# Mutational analysis of a minibinder interface

The target was the ABC-type transport auxiliary lipoprotein component domain-containing protein from Planctomycetota bacterium.

Target sequence: MAASCGYTRGLMPPAPARTVGVAFFGNEGKLPDLERDLHRELVRSLGDLVSAPLAAPQRADATVRGRILSTTRRGGVRDPENSLLESGLRIAVEARLWGPEGPLGPLVRQDTWVGIRLDRLGRESDARARALAQLADALILELFASPPPGPE

Starting minibinder: MNPDERFEEYAEIIEELMEKYKNNGEARKFLKTAVRQLKSADEDFDKDYIARTIAKLIKIAIKVAEEEEQ

Structure prediction before any mutation:
């Protein structure tokens, strides 16, 4: 019943923040709706990795804000034998933790490259989801696991 | 060691830790995330980047599990 300090918690937001949130990222890339899919993965990743209650981004003590810098589809990612069975998707993002009075940490950049096998039943959306999940986890870890440049 | 061998090592470590921490839900959250990262990897993947993410997840899982024990 009583709320207690939990040492069984995972990562924590920088003190004194108690709640966390994620705002929709800006999307400077070419793929529509990517910011929606990234947002979903960031919310999931926050819930998975950070031990703090979620709040709406407008009310959270620490909010992930950022933007999608680019998305690049590359046809014909090929081995040296010019195998035609693969293409790829590269997604680059940047993000920062923000508090009500300003930044809580440094700007973080992440990108990933994921292949799409043309001889599989997989689709572009599956590759996109994999890349976004990877990016979200990497972003959350770097935003929350790195020592904050404290206001102290 | 090439990146595939490193991922094989991480898979073995994660499997061992998942059993070791079977009663530690918080630690297992980080290990499950590491499994997802491993399963998402393929040959077009920036493997050094993801390997660093996986290593960080494993380290945090161990830390969380040790903190819950004492």
């Amino acid at each position: 019943m009583a709320a207690s300090c939990g040492y069984t918690r995972g990562l924590m937001p920088p003190a004194p923040a108690r709640t966390v949130g994620v705002a929709f990222f800006g999307n400077e890339g070419k793929l529509p709706d990517l910011e929606r899919d990234l947002h979903r993965e960031l919310v999931r990743s926050l819930g998975d990795l950070v031990s703090a209650p979620l709040a709406a981004p407008q009310r959270a003590d620490a909010t992930v804000r950022g933007r999608i810098l680019s998305t690049t589809r590359r046809g014909g990612v090929r081995d040296p034998e010019n195998s035609l069975l693969e293409s790829g998707l590269r997604i680059a993002v940047e993000a920062r933790l923000w508090g009500p009075e300003g930044p809580l940490g440094p700007l973080v950049r992440q990108d990933t490259w994921v292949g799409i096998r043309l001889d599989r039943l997989g689709r572009e959306s599956d590759a996109r989801a994999r890349a976004l999940a990877q990016l979200a986890d990497a972003l959350i870890l770097e935003l929350f696991a790195s020592p904050p440049p404290g206001p102290e | 060691m090439n990146p595939d061998e490193r991922f094989e090592e991480y898979a073995e470590i994660i499997e061992e830790l998942m059993e070791k921490y079977k009663n530690n839900g918080e630690a297992r959250k980080f290990l499950k995330t590491a499994v997802r990262q491993l399963k998402s990897a393929d040959e077009d993947f920036d493997k050094d980047y993801i390997a660093r993410t996986i290593a960080k997840l494993i380290k945090i899982a161990i830390k969380v599990a040790e903190e819950e024990e004492q």

All structures and effects on binding were predicted computationally, not measured.

## The contact faces of helices 2 and 3

Q37F replaced a glutamine in binder helix 2 that lay against target Gln134 and hydrogen-bonded to target Asp137. Predicted affinity was lower, and the starting design remained the baseline. The variant could not be placed reliably on the target, but a phenyl ring probably made a poor partner for the Asp137 carboxylate.

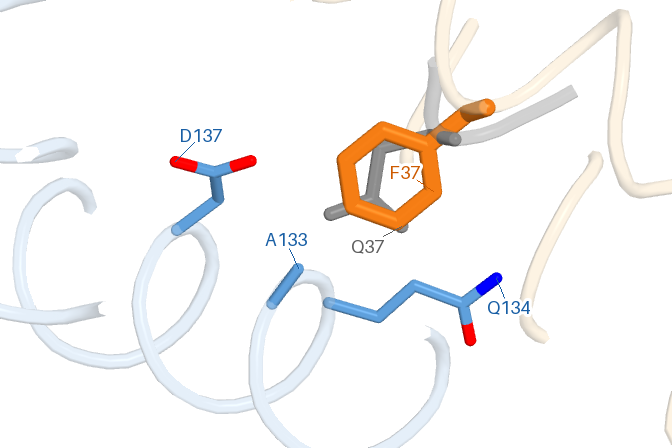
Q37F, with the old side chain in gray, the new one in orange, and target Ala133, Gln134 and Asp137 in blue. Throughout, dashed lines are the polar contacts of just the one model drawn; some don't hold up in repeat predictions, and the text doesn't count them.

In the same helix, F30N removed a ring that rested on target Gly10, Leu11 and Leu49. Predicted binding was greatly reduced. No reliable binding geometry emerged, suggesting that this nonpolar patch needed hydrophobic cover that a small amide could not supply.

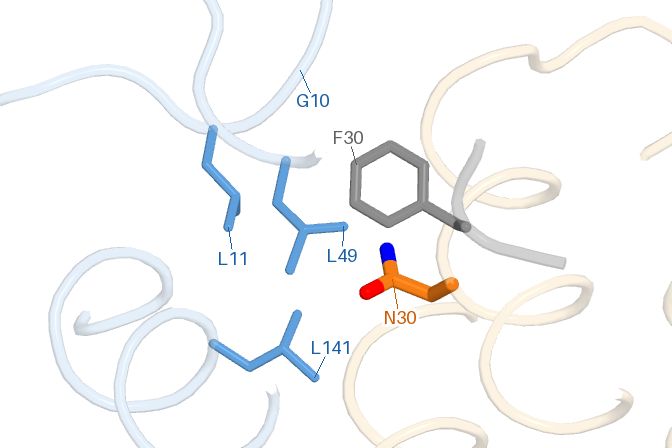
F30N beside target Gly10, Leu11, Leu49 and Leu141.

Y49F, in binder helix 3, removed the hydroxyl from a tyrosine hydrogen-bonded to target Gln110. The modelled interface improved greatly, and this variant became the baseline. The binder shifted, settling Phe49 against target Asp111, Thr112, Gln134, Leu135 and Ala138. In the binder loop, Asp44 gained a backbone-to-backbone hydrogen bond with target Gly115, and Phe45 met target Val114 and Arg130, although binder Arg36 lost its salt bridge to target Asp137. With no hydroxyl to satisfy, the ring probably fitted better between the target's strand and helix.

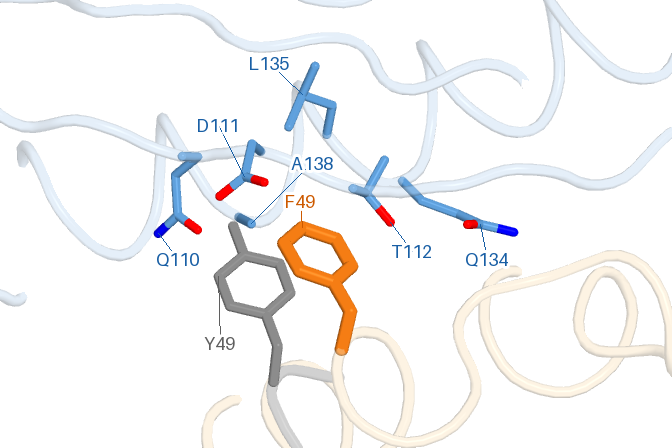
Y49F among target Gln110, Thr112, Gln134, Leu135 and Ala138.

S40R changed a serine in binder helix 2 that hydrogen-bonded to target Gln134. The mutation was predicted to be very harmful. The arginine only grazed target Arg130, Ala133 and Gln134, and its bulk and positive charge were probably ill suited to a site beside Arg130.

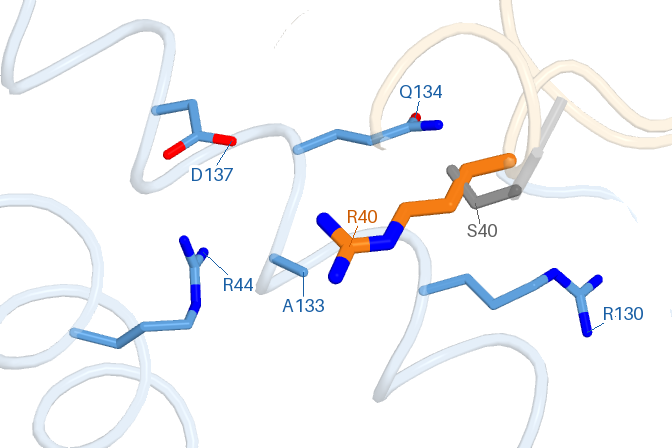
S40R near target Arg130, Ala133 and Gln134.

## The loop and its flanking helices

D44N/T53V altered binder Asp44, which bonded to the target Gly115 backbone, touched target Arg117 and lay near target Glu86, and binder Thr53, which skimmed target Asp137, Ala138 and Leu141 from helix 3. The modelled interface deteriorated sharply. Asn44 hydrogen-bonded to target Thr112 and Gln134, Val53 contacted target Ala138, and binder Glu43 took over the Gly115 bond. The loop appeared to have slipped out of register, although neither mutation was tested alone.

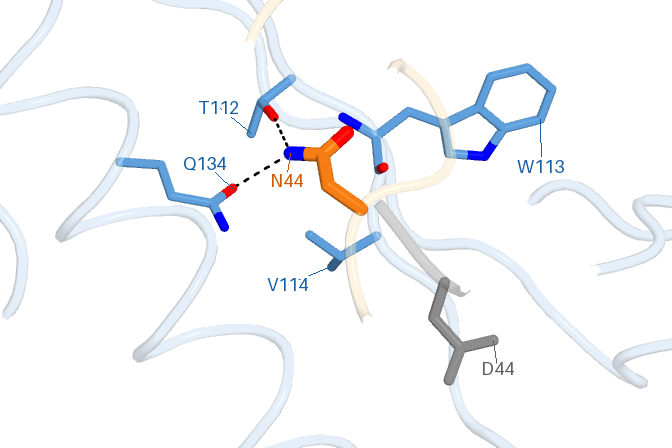
D44N near target Thr112, Trp113, Val114 and Gln134, with the old binder superposed on the new pose.

L57M exchanged a leucine in binder helix 3 that touched target Leu141. Predicted binding was essentially unchanged, and the baseline was kept. Methionine reached target Asp137 as well as Leu141, so either hydrophobic side chain seemed adequate.

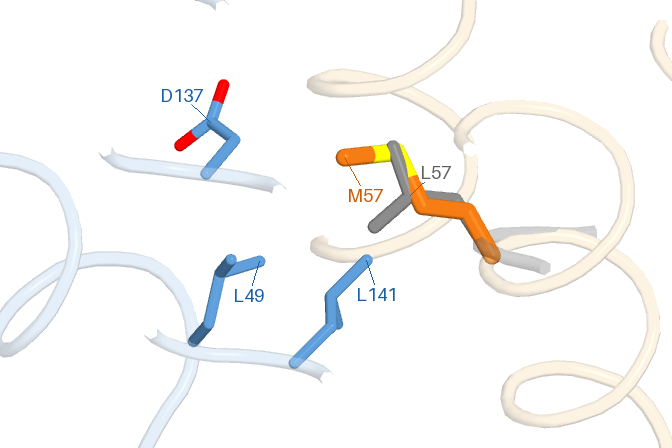
L57M with target Leu49, Asp137 and Leu141.

E26V/F30R replaced binder Glu26, hydrogen-bonded from helix 2 to target Ser51, and binder Phe30, which covered target Leu11 and Leu49. Predicted affinity was much lower. Val26 hardly reached Ser51, while Arg30 bonded to Ser51 and the backbone of target Asp48 and Leu49, still touching Leu49 but leaving Leu11. As with F30N, polar chemistry may have been a poor substitute for the ring, but E26V could also have contributed.

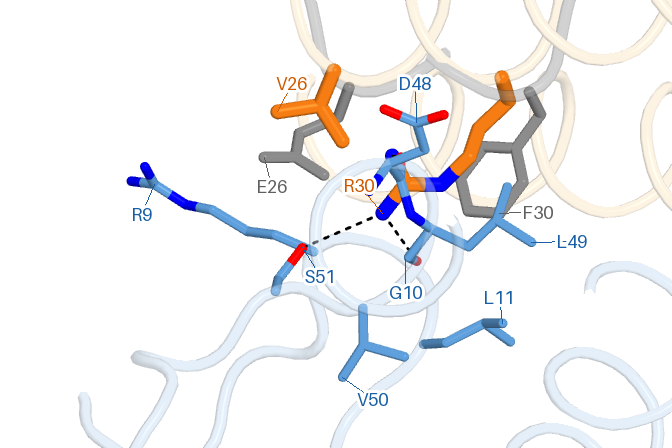
E26V/F30R near target Leu11, Asp48, Leu49 and Ser51.

E26R/T33E again changed the partner of target Ser51, together with binder Thr33, which leaned from helix 2 on target Leu49 and Asp137. The pair was predicted to be strongly harmful. Arg26 lay against target Arg9. Glu33 formed a salt bridge with target Arg44 but sat close to target Asp48 and Asp137, and binder Arg36 lost its bridge to Asp48. Charge repulsion at either mutated site may have outweighed the new ion pair.

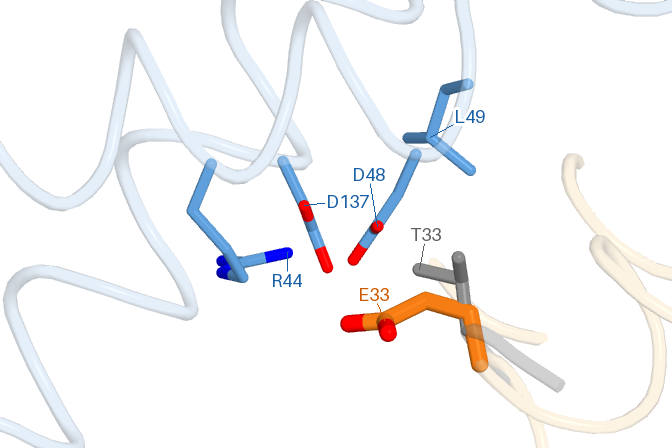
T33E among target Arg44, Asp48, Leu49 and Asp137.

F45Q/E67A changed binder Phe45, a loop residue contacting target Val114, Arg130, Ala131 and Gln134, and binder Glu67, which touched target Thr8 from helix 3. Predicted affinity was higher, and both mutations joined Y49F in the baseline. Gln45 hydrogen-bonded to target Gln134 and the backbone of target Ala127 and Ala131, whereas Ala67 made no persistent contact. The amide plausibly fastened the loop to the target helix, but the contributions of the two mutations were not separated.

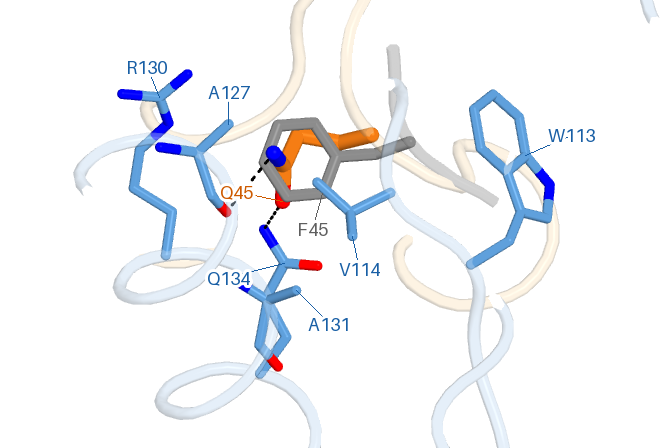
F45Q beside target Val114, Ala127, Arg130, Ala131 and Gln134.

## Side chains facing the target helices

S40T/L57M altered the binder serine bonded to target Gln134 and the leucine resting on target Leu141. The combination was predicted to be harmless but offered no gain and was not retained. Thr40 contacted target Arg130 instead of bonding to Gln134, and Met57 again added target Asp137. The serine's hydrogen bond thus seemed dispensable, pointing to size or charge as the problem in S40R.

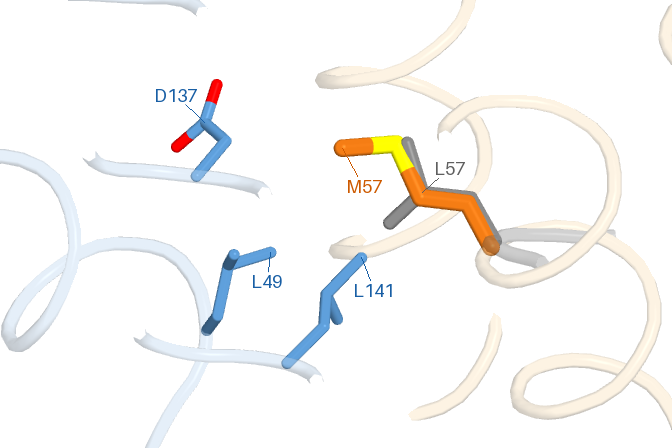
L57M, from S40T/L57M, with target Leu49, Asp137 and Leu141.

Q37N shortened the binder side chain that touched target Gln134 and bonded to target Asp137. Predicted affinity stayed about level, leaving the baseline in place. Asparagine gave up the Gln134 contact but preserved the hydrogen bond. Taken with Q37F, this suggested that a donor for Asp137 mattered more than side-chain length.

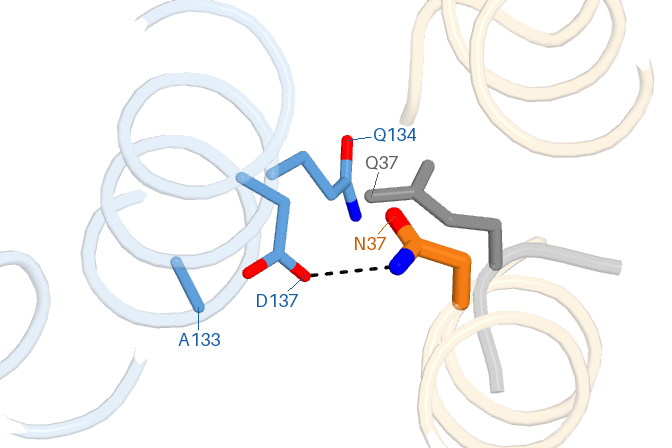
Q37N beside target Ala133, Gln134 and Asp137.

T33V swapped a hydroxyl for a methyl group where the binder met target Leu49. The modelled interface neither improved nor deteriorated appreciably, and threonine was kept. Valine made the same contact, presumably because the two side chains share a compact, branched shape.

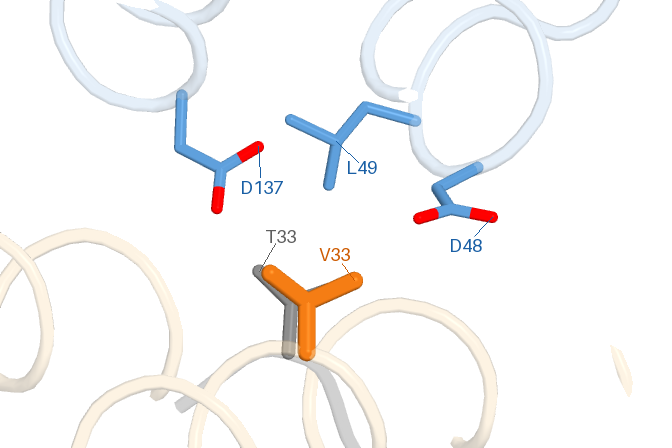
T33V near target Asp48, Leu49 and Asp137.

## The loop and helix 3

T33V/D44S combined that mutation opposite target Leu49 with replacement of the binder aspartate whose backbone bonded to target Gly115. Predicted binding fell steeply. Val33 touched target Leu49 and Asp137, but Ser44 lost the backbone bond and only brushed target Trp113 and Gln134. Because T33V alone had been tolerated, D44S was the likely cause.

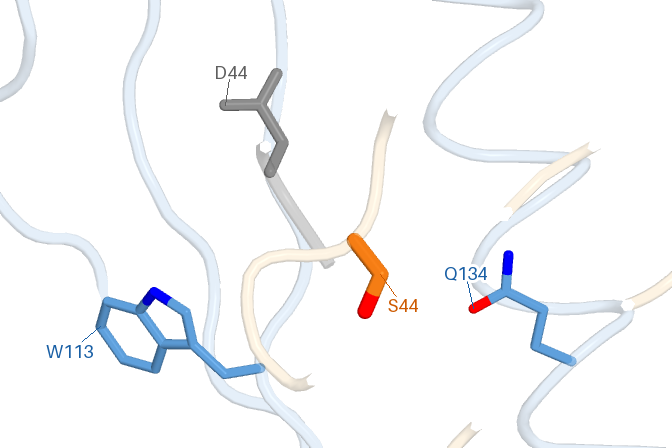
D44S, from T33V/D44S, near target Trp113 and Gln134, with the old binder superposed on the new pose.

V64I enlarged a residue of binder helix 3 in marginal contact with target Gly10. Predicted binding was about the same, and the mutation was not adopted. Isoleucine sat more fully against Gly10, but this peripheral contact apparently added little.

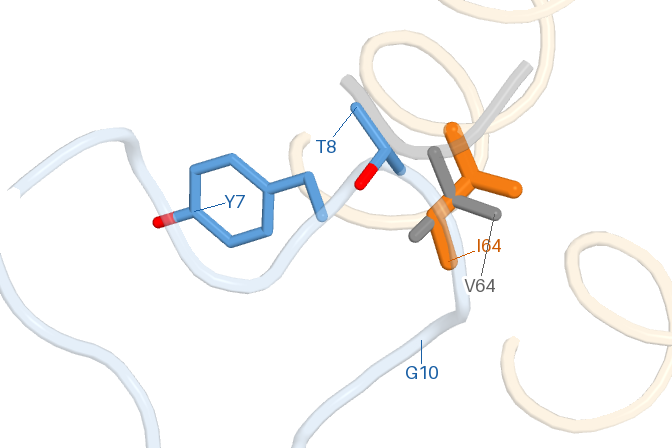
V64I beside target Tyr7, Thr8 and Gly10.

D44S, on its own, changed the binder loop residue paired with the target Gly115 backbone. Predicted affinity was far lower than for the baseline. The pairing was again lost, as were the salt bridge from binder Asp42 to target Arg130 and the bonds from binder Gln45 to target Ala127 and Ala131. Serine and asparagine both offer the same backbone as aspartate, so the carboxylate probably helped position the loop, perhaps through attraction to nearby target arginines.

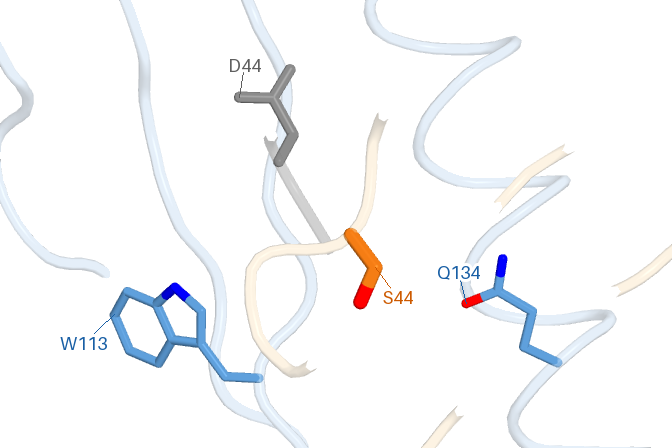
D44S with target Trp113 and Gln134, the old binder overlaid on the new pose.

K63A truncated a lysine in binder helix 3 that had no lasting contact with the target. The mutation was predicted to be neutral, and the baseline stood. Alanine touched target Tyr7, a contact probably too small to matter.

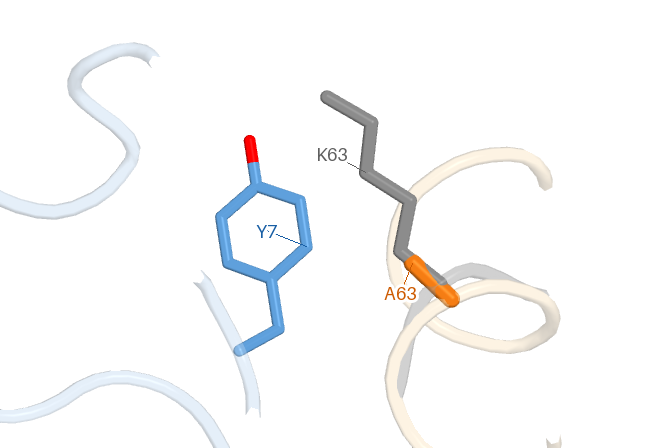
K63A next to target Tyr7.

F49Y restored the hydroxyl to the binder ring seated among target Asp111, Thr112, Gln134, Leu135 and Ala138. The modelled interface deteriorated. Tyrosine regained the hydrogen bond to target Gln110 and kept the ring's other neighbours except Asp111. That bond probably did not repay the cost of accommodating a polar group at this site.

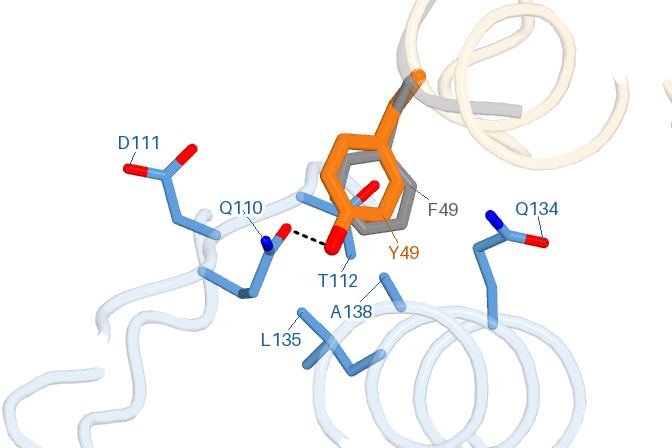
F49Y among target Gln110, Asp111, Thr112, Gln134, Leu135 and Ala138.

## The interface as a whole

The best design was Y49F/F45Q/E67A, with a confidently modelled interface and much higher predicted affinity than the starting minibinder.

Final sequence: MNPDERFEEYAEIIEELMEKYKNNGEARKFLKTAVRQLKSADEDQDKDFIARTIAKLIKIAIKVAEAEEQ

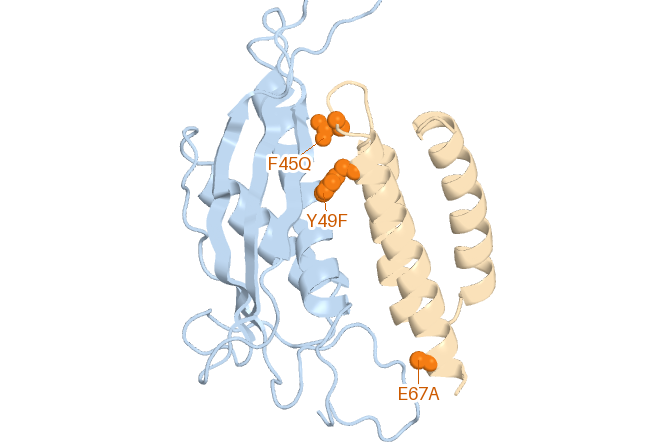
The final complex, with the target in pale blue, the binder in pale orange and side chains that differ from the start as orange spheres.

The predictions favored phenylalanine at binder position 49, between target Thr112 and Leu135, and at binder position 30, over target Leu11 and Leu49. In the binder loop they favored Asp44, with its backbone paired to target Gly115, and Gln45 bonded to the target helix, although glutamine was tested only alongside E67A.

Supporting binder positions allowed conservative changes: an amide at 37 to bond with target Asp137, threonine or valine at 33, serine or threonine at 40, and leucine or methionine at 57 against target Leu141. Binder Glu26, the partner of target Ser51, seemed worth keeping but was never mutated alone. Added contact at binder positions 63 and 64 brought no predicted benefit.

The models argued against a hydroxyl on the binder ring at 49, polar residues at 30, phenylalanine at 37 and replacement of Asp44. They also disfavored variants that introduced like charges beside the target's own, most clearly arginine at binder position 40 next to target Arg130.